Engineer: A glutamate lies on a strand of this site, with a tyrosine and a leucine close by. The target is a nucleic acid-binding protein from Aspergillaceae, and the binder is an antibody Fv.

Target: MASFTSTLRPMLRATSASGLSARTFSSSSSRSVARMIITGRLANDPELQATSSGQEIIKYSVASTQPGRDNKPASFFRIASFQPEGAQRDFLLNLPKGTLVYLEGDASIRQWEDADGKRNSALNIVQRSIEVLKRPFNPDGNNSEQ

Starting design: VH: QVQLQESGPGLVKPSETLSLTCTVSGFSVSNSIWHWVRQAPGKGLEWLGVIVLGVLKEYNTPFTSRLTISVDTSKNQFSLKLSSVTAADTAVYYCARNMMDESPHWGQGTLVTVSS VL: EIVLTQSPDFQSVTPKEKVTITCRASQSISGGLHWYQQKPDQSPKLLIKHANTLESGIPSRFSGSGSGTDFTLTINSLEAEDAATYYCQQLYELPRTFGQGTKLEIK

Modelled complex:
Amino acid sequence: MASFTSTLRPMLRATSASGLSARTFSSSSSRSVARMIITGRLANDPELQATSSGQEIIKYSVASTQPGRDNKPASFFRIASFQPEGAQRDFLLNLPKGTLVYLEGDASIRQWEDADGKRNSALNIVQRSIEVLKRPFNPDGNNSEQ
Amino acid sequence: QVQLQESGPGLVKPSETLSLTCTVSGFSVSNSIWHWVRQAPGKGLEWLGVIVLGVLKEYNTPFTSRLTISVDTSKNQFSLKLSSVTAADTAVYYCARNMMDESPHWGQGTLVTVSS
Amino acid sequence: EIVLTQSPDFQSVTPKEKVTITCRASQSISGGLHWYQQKPDQSPKLLIKHANTLESGIPSRFSGSGSGTDFTLTINSLEAEDAATYYCQQLYELPRTFGQGTKLEIK
């Protein structure tokens, strides 16, 4: 695998297989990477969850509005973070809803069939980094937005 | 590989404007978060501000009236202007990409001396 | 503004000894703290991210601990090359702030 990506940008469409990378042997094949850069506000407090395998994962959503499109609905991006217990995980879990962030993540499309045989797909974004830009204004912990 | 290089005059007269440019290679200036940090001789690191193009500019409180950070996408550069400088603004100035989860990229730093 | 206060400001140490540097934040920052090493005439180099995660390529003799307001950088067996100034930096909010620095010298 060659390290060839030096530019990061949001990608709506990713070419990924099963979400596993890695060529173990040196038989080189083209590799693709889908990286998204997202700025926006946390739509919910991050939540710690366990997967079916017992692995712990943090889930949150980021609401992003493009400049100059204030009358358009925000785009909501679901983000997963795989952080072991420790201070980095605590930092993420303590980010309140409304926090403005700069986020970089690895994007993939997961596909599956539901019980009716219909094919479904979803954008998965795994956090690589997150930088806090602005915390929500603390209106005294009170009212106006309940 | 991302590389950052500061450039600008090494000597600035008091009351004038300090202007520095950070030239970015290996990465698009439009697609990241960019910081300026300075360090007076023998002193600690002082964060000056950040720009995320089209999203946010924030400046450290003591500098809000004197500091401007901007981006020039055609040259893949971002810049710092600090007006009304005094000897207290003598420092090594660093540009940096990303100060969070991934390894930050720092320029080599450039000394700017404010003197008559 | 979040103030970070490091201790000590300066320490002269013998190779192979354990060194501890502390950083205290003026409010809780929930583990949002980086540690940097800076050698003379060089840019800062990240050692520890988010209080206790070792950066890739950094020797395992470096470690970090703490959360909330009290944080510690430890060098378990000092090497001569570890002579440098060490800074903590908070990630909790803008403006980003740094501790005043701790200079380590080798006896």

How do they meet?

Analyst: Every structure and binding effect here is computed, not measured. Numbering is sequential along each chain; binder residues carry VH or VL, and the rest are the target's. The glutamate, Glu131, forms a salt bridge with VL Arg96 and hydrogen bonds with VH His35 and the VH Met99 backbone. Hydrophobic binder side chains rest against Tyr102, Leu133 and, on a helix, Phe91.

Engineer: What does VH I33Y, in CDR-H1, do?

Analyst: Predicted affinity falls. The tyrosine keeps isoleucine's contacts with Tyr102 and Glu131 and adds Leu133, but the binder shifts and VH His35 loses its hydrogen bond to Glu131. The ring may be too bulky here.

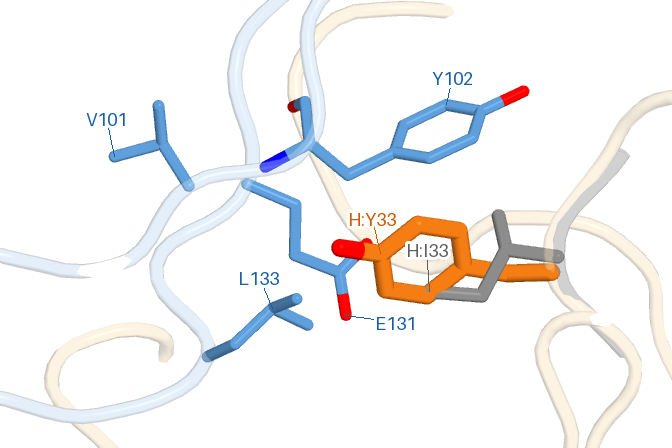
VH I33Y with the old side chain gray, the new one orange, and target residues Val101, Tyr102, Glu131 and Leu133 blue. In every panel, a dashed line is a polar contact in that particular model; the discussion ignores those that don't recur across predictions.

Engineer: And VH E102Y, in CDR-H3?

Analyst: Predicted binding is about the same, so glutamate stays. It pairs with Arg128 but sits near the like-charged Glu104. Tyrosine instead hydrogen bonds to Glu104 and touches Ser129, so giving up both an attraction and a repulsion may even out.

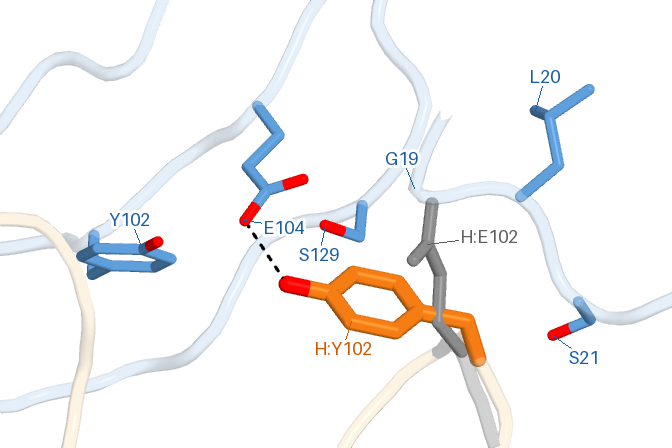
VH E102Y beside the target's Tyr102, Glu104 and Ser129.

Engineer: What about VH M99H, in the same loop?

Analyst: Expected affinity hardly moves, and the replacement is dropped. Histidine gains contact with Tyr102, while Glu131 loses its hydrogen bonds to this position's backbone and to VH His35, plausibly an even trade.

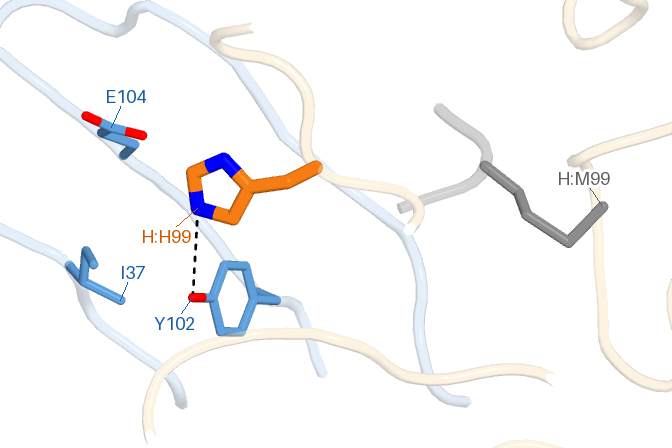
VH M99H with target residues Ile37, Tyr102 and Glu104.

Engineer: How does VH V52I, in CDR-H2, fare?

Analyst: It is a better predicted binder and becomes the best design so far. Valine touches only Tyr102, whereas isoleucine, one carbon larger, also reaches Leu133. The pose adjusts, bringing VH Leu53 onto Ile37 and Tyr102 and moving VH Leu56 from Leu133 to Thr39. The new hydrophobic packing seems to outweigh the losses, which include a hydrogen bond from the VH Asn31 backbone to Tyr102.

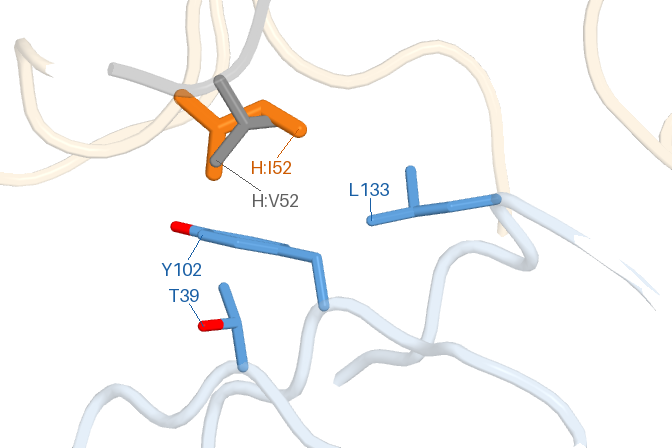
VH V52I among the target's Thr39, Tyr102 and Leu133.

Engineer: On that design, what follows from VL L91W, in CDR-L3?

Analyst: Predicted binding is far weaker. Leucine only grazes Phe91 and Val132. Tryptophan settles against Phe91, but the pose shifts, VL His50 leaves that ring, and backbone hydrogen bonds from VH Met99 to Glu131 and VL Leu94 to Leu133 disappear. Making room for the large indole probably disturbs its neighbours.

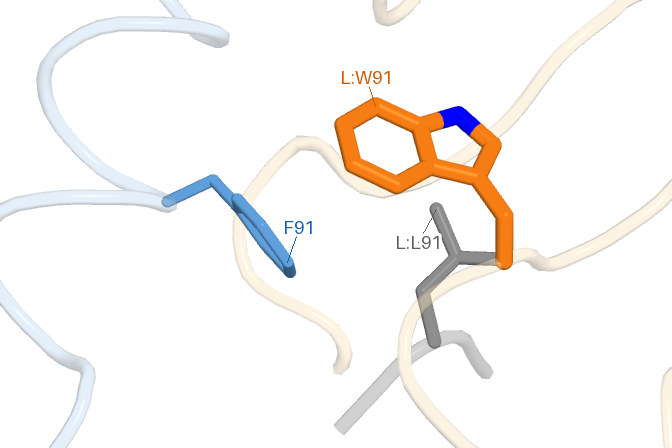
VL L91W next to the target's Phe91.

Engineer: What happens with VH M100S, in CDR-H3?

Analyst: It is expected to enhance affinity and is carried forward. Methionine lies against Phe91 and Glu131, and serine keeps only the Glu131 contact, so the contacts alone don't explain the gain. A small polar side chain may be a better neighbour for the carboxylate.

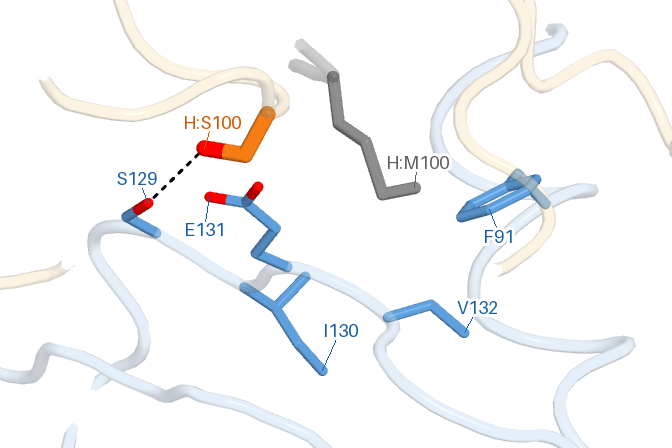
VH M100S with the target's Phe91 and Ser129 through Val132.

Engineer: How about a candidate combining VH N98L/M99L in CDR-H3 with VL A51V/L91S in CDR-L2 and CDR-L3?

Analyst: Predicted affinity rises, making this the best design so far. VH Leu99 lies against Tyr102 and Glu131, where methionine offered a backbone hydrogen bond, and VL Val51 firms up alanine's faint contact with Ala87. VH Leu98 and VL Ser91, like their predecessors, scarcely reach the target.

VH Ser100 now hydrogen bonds to Glu131 through both backbone and side chain, while VH Ile33 and VH His35 let go of it, and VH Glu58 loses its salt bridge to Lys134. New packing and the rearranged bonds may both help, but no single replacement can take the credit.

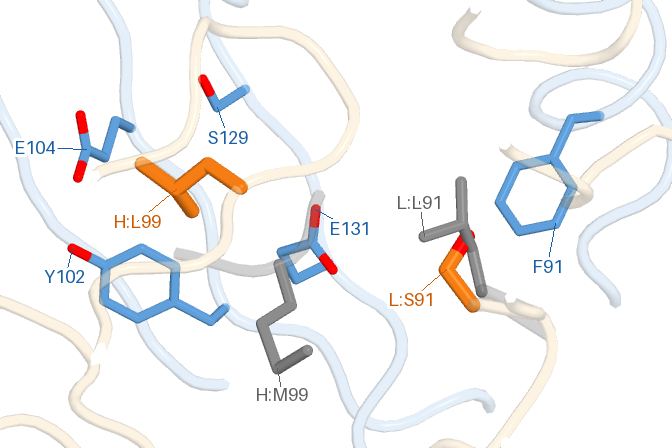
VH M99L and VL L91S with target residues Phe91, Tyr102 and Glu131.

Engineer: From there, what does VH L98R do?

Analyst: It is predicted to impair binding. Leucine only brushes Glu131, and arginine forms a salt bridge with Glu104. However, VH Leu99 comes off Tyr102 and Glu131, and VH Ser100 loses its backbone hydrogen bond. The charge pair apparently fails to repay that disruption of the loop.

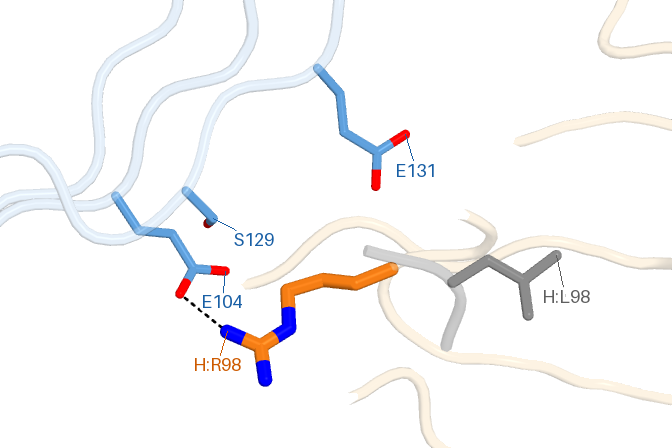
VH L98R near the target's Glu104, Ser129 and Glu131.

Engineer: And VH I52V/L98N with VL V51A/S91L, restoring those starting residues?

Analyst: That candidate is a much poorer predicted binder. VH Val52 no longer reaches Leu133 and VL Ala51 hardly meets Ala87, although VL Leu91 gains Phe91. VH Leu53 leaves Ile37, and both it and VH Leu99 leave Tyr102. This suggests that the retained VH Leu99 and VH Ser100 need support from the surrounding residues, though the four reversions cannot be weighed separately.

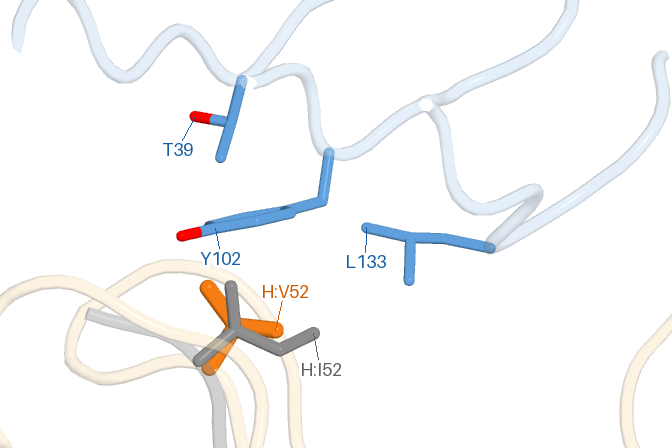
VH I52V with target residues Thr39, Tyr102 and Leu133.

Engineer: What comes of VH S100K/E102H with VL E93I/L94R, across both CDR3 loops?

Analyst: Predicted affinity falls sharply. The complex cannot be modelled reliably, so the new contacts are unknown. The replacements remove the VH Ser100 hydroxyl that bonds to Glu131 and put a charge where VL Leu94 meets Leu133. Either could matter, but that is conjecture.

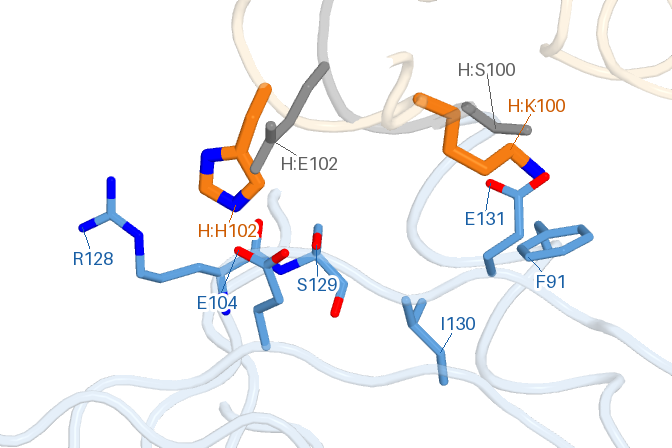
VH S100K/E102H with the target's Phe91, Glu104, Arg128 and Glu131.

Engineer: What about VH I33E/L99H with VL S30P/L94F, in each chain's first and third loops?

Analyst: They are expected to reduce affinity greatly. VH Glu33 trades isoleucine's packing against Tyr102 for a place beside Glu131, where like charges probably repel. VH His99 adds contacts with Ser129 and Ile130, VL Pro30 meets Asn94, and VL Phe94 keeps Leu133. Elsewhere, VH Ile52 loses Leu133, VH Arg97 its salt bridge, and VL Arg96 its hydrogen bond to the Val132 backbone. The charge clash is a suspect, but it isn't isolated.

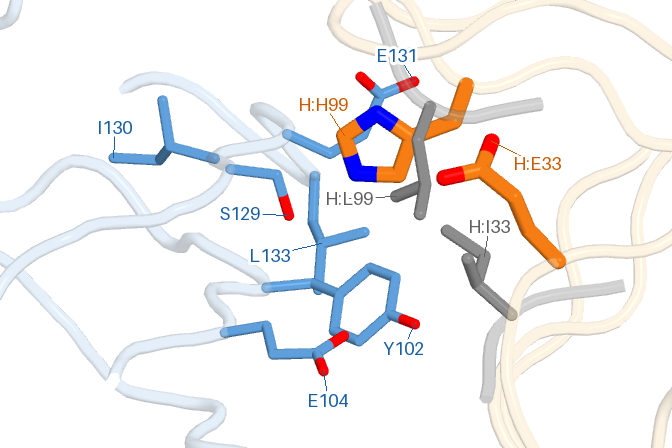
VH I33E/L99H among target residues Tyr102, Ser129, Ile130 and Glu131.

Engineer: How does VH R97H, at the base of CDR-H3, compare?

Analyst: Predicted binding is essentially unchanged, and arginine stays. Its salt bridge with Glu104 disappears and histidine finds no lasting contact, which suggests that the bridge contributes little.

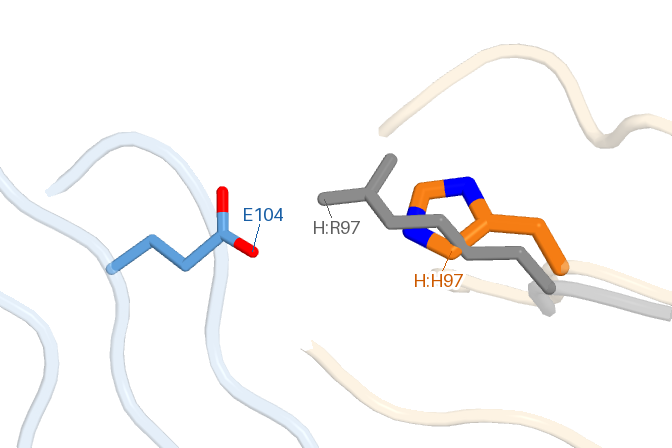
VH R97H and the target's Glu104.

Engineer: And VH D101E, further along that loop?

Analyst: Modelled affinity holds level, so aspartate remains. Both acids touch Ser129 and hydrogen bond to the Ile130 backbone. The longer glutamate exchanges a hydrogen bond to Gln88 for bonds to Gln83 and Gln127, with no evident benefit.

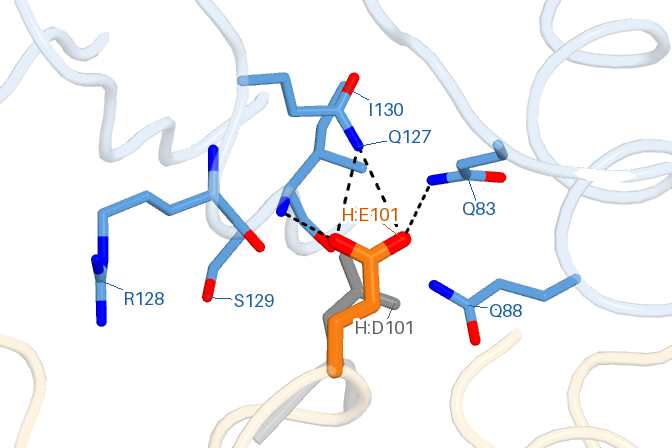
VH D101E with the target's Gln83, Gln88, Gln127, Ser129 and Ile130.

Engineer: What does VH R97N do?

Analyst: It is a comparable predicted binder and isn't kept. Asparagine has no stable target partner, so the Glu104 bridge again looks dispensable. Meanwhile VH Glu102 swaps its hydrogen bond with Ser129 for a salt bridge with Arg128.

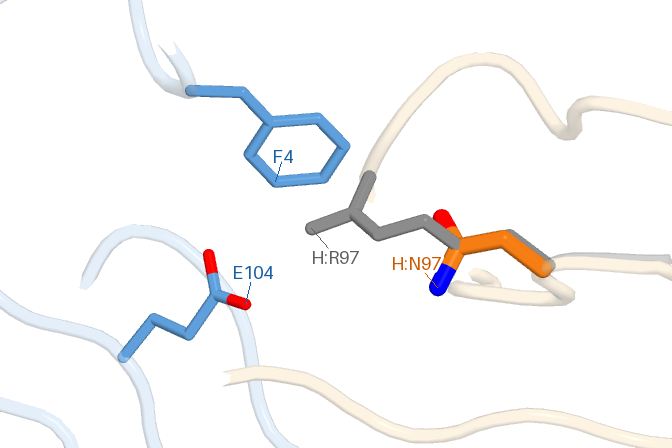
VH R97N with target residues Phe4 and Glu104.

Engineer: And VH E102H by itself?

Analyst: Predicted affinity is similar, and glutamate is retained. Histidine removes the like-charge pairing with Glu104 and bonds to the Arg128 backbone, but gives up Ser129. This replacement alone therefore seems unlikely to explain the large predicted loss in the earlier candidate containing it.

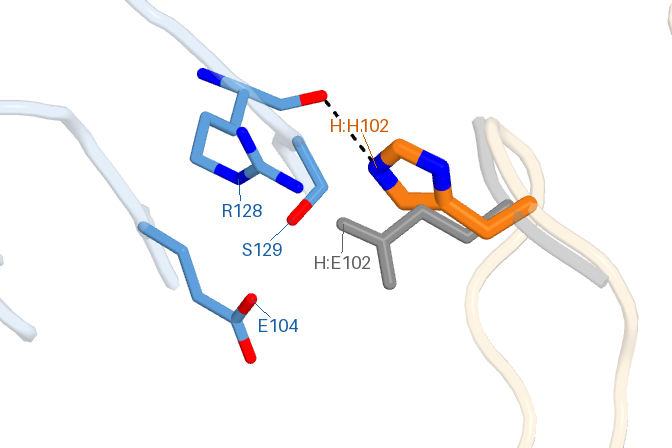
VH E102H beside the target's Glu104, Arg128 and Ser129.

Engineer: Which design is best overall?

Analyst: The one carrying VH V52I/N98L/M99L/M100S and VL A51V/L91S. Its predicted binding is far stronger than the starting design's, and its interface is modelled with confidence.

Final design: VH: QVQLQESGPGLVKPSETLSLTCTVSGFSVSNSIWHWVRQAPGKGLEWLGVIILGVLKEYNTPFTSRLTISVDTSKNQFSLKLSSVTAADTAVYYCARLLSDESPHWGQGTLVTVSS VL: EIVLTQSPDFQSVTPKEKVTITCRASQSISGGLHWYQQKPDQSPKLLIKHVNTLESGIPSRFSGSGSGTDFTLTINSLEAEDAATYYCQQSYELPRTFGQGTKLEIK

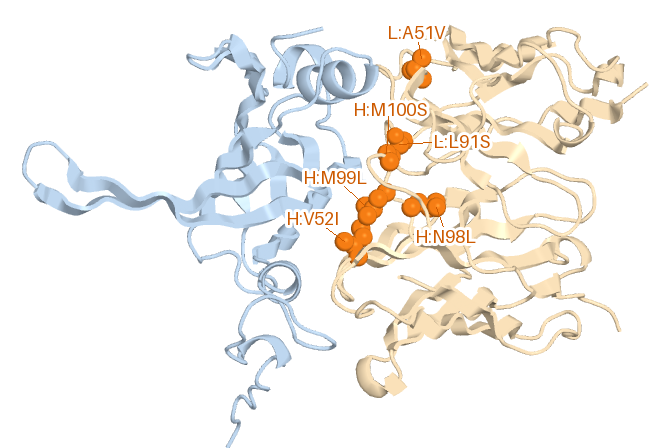
The whole final complex, with the target pale blue, the binder pale orange, and side chains that differ from the start as orange spheres.

Engineer: So what does this target want from a binder?

Analyst: The predictions favor polar partners for Glu131, surrounded by medium-sized aliphatic side chains. VH Ser100 and VL Arg96 supply the hydrogen bonds and opposite charge. VH Ile33, VH Ile52, VH Leu53 and VH Leu99 cover Tyr102, while VH Ile52 and VL Leu94 meet Leu133. VL His50 and VL Val51 rest on the helix, and either acid at VH 101 bonds to the Ile130 backbone.

VH 97 and VH 102 tolerate varied side chains, and new bonds to Glu104 bring no predicted gain. The predictions disfavor large aromatics at VH 33 and VL 91 and arginine at VH 98, each of which adds a contact while costing Glu131 a hydrogen bond. Less certainly, since these appear only in combinations, they argue against an acid at VH 33 and long basic side chains at VH 100 and VL 94.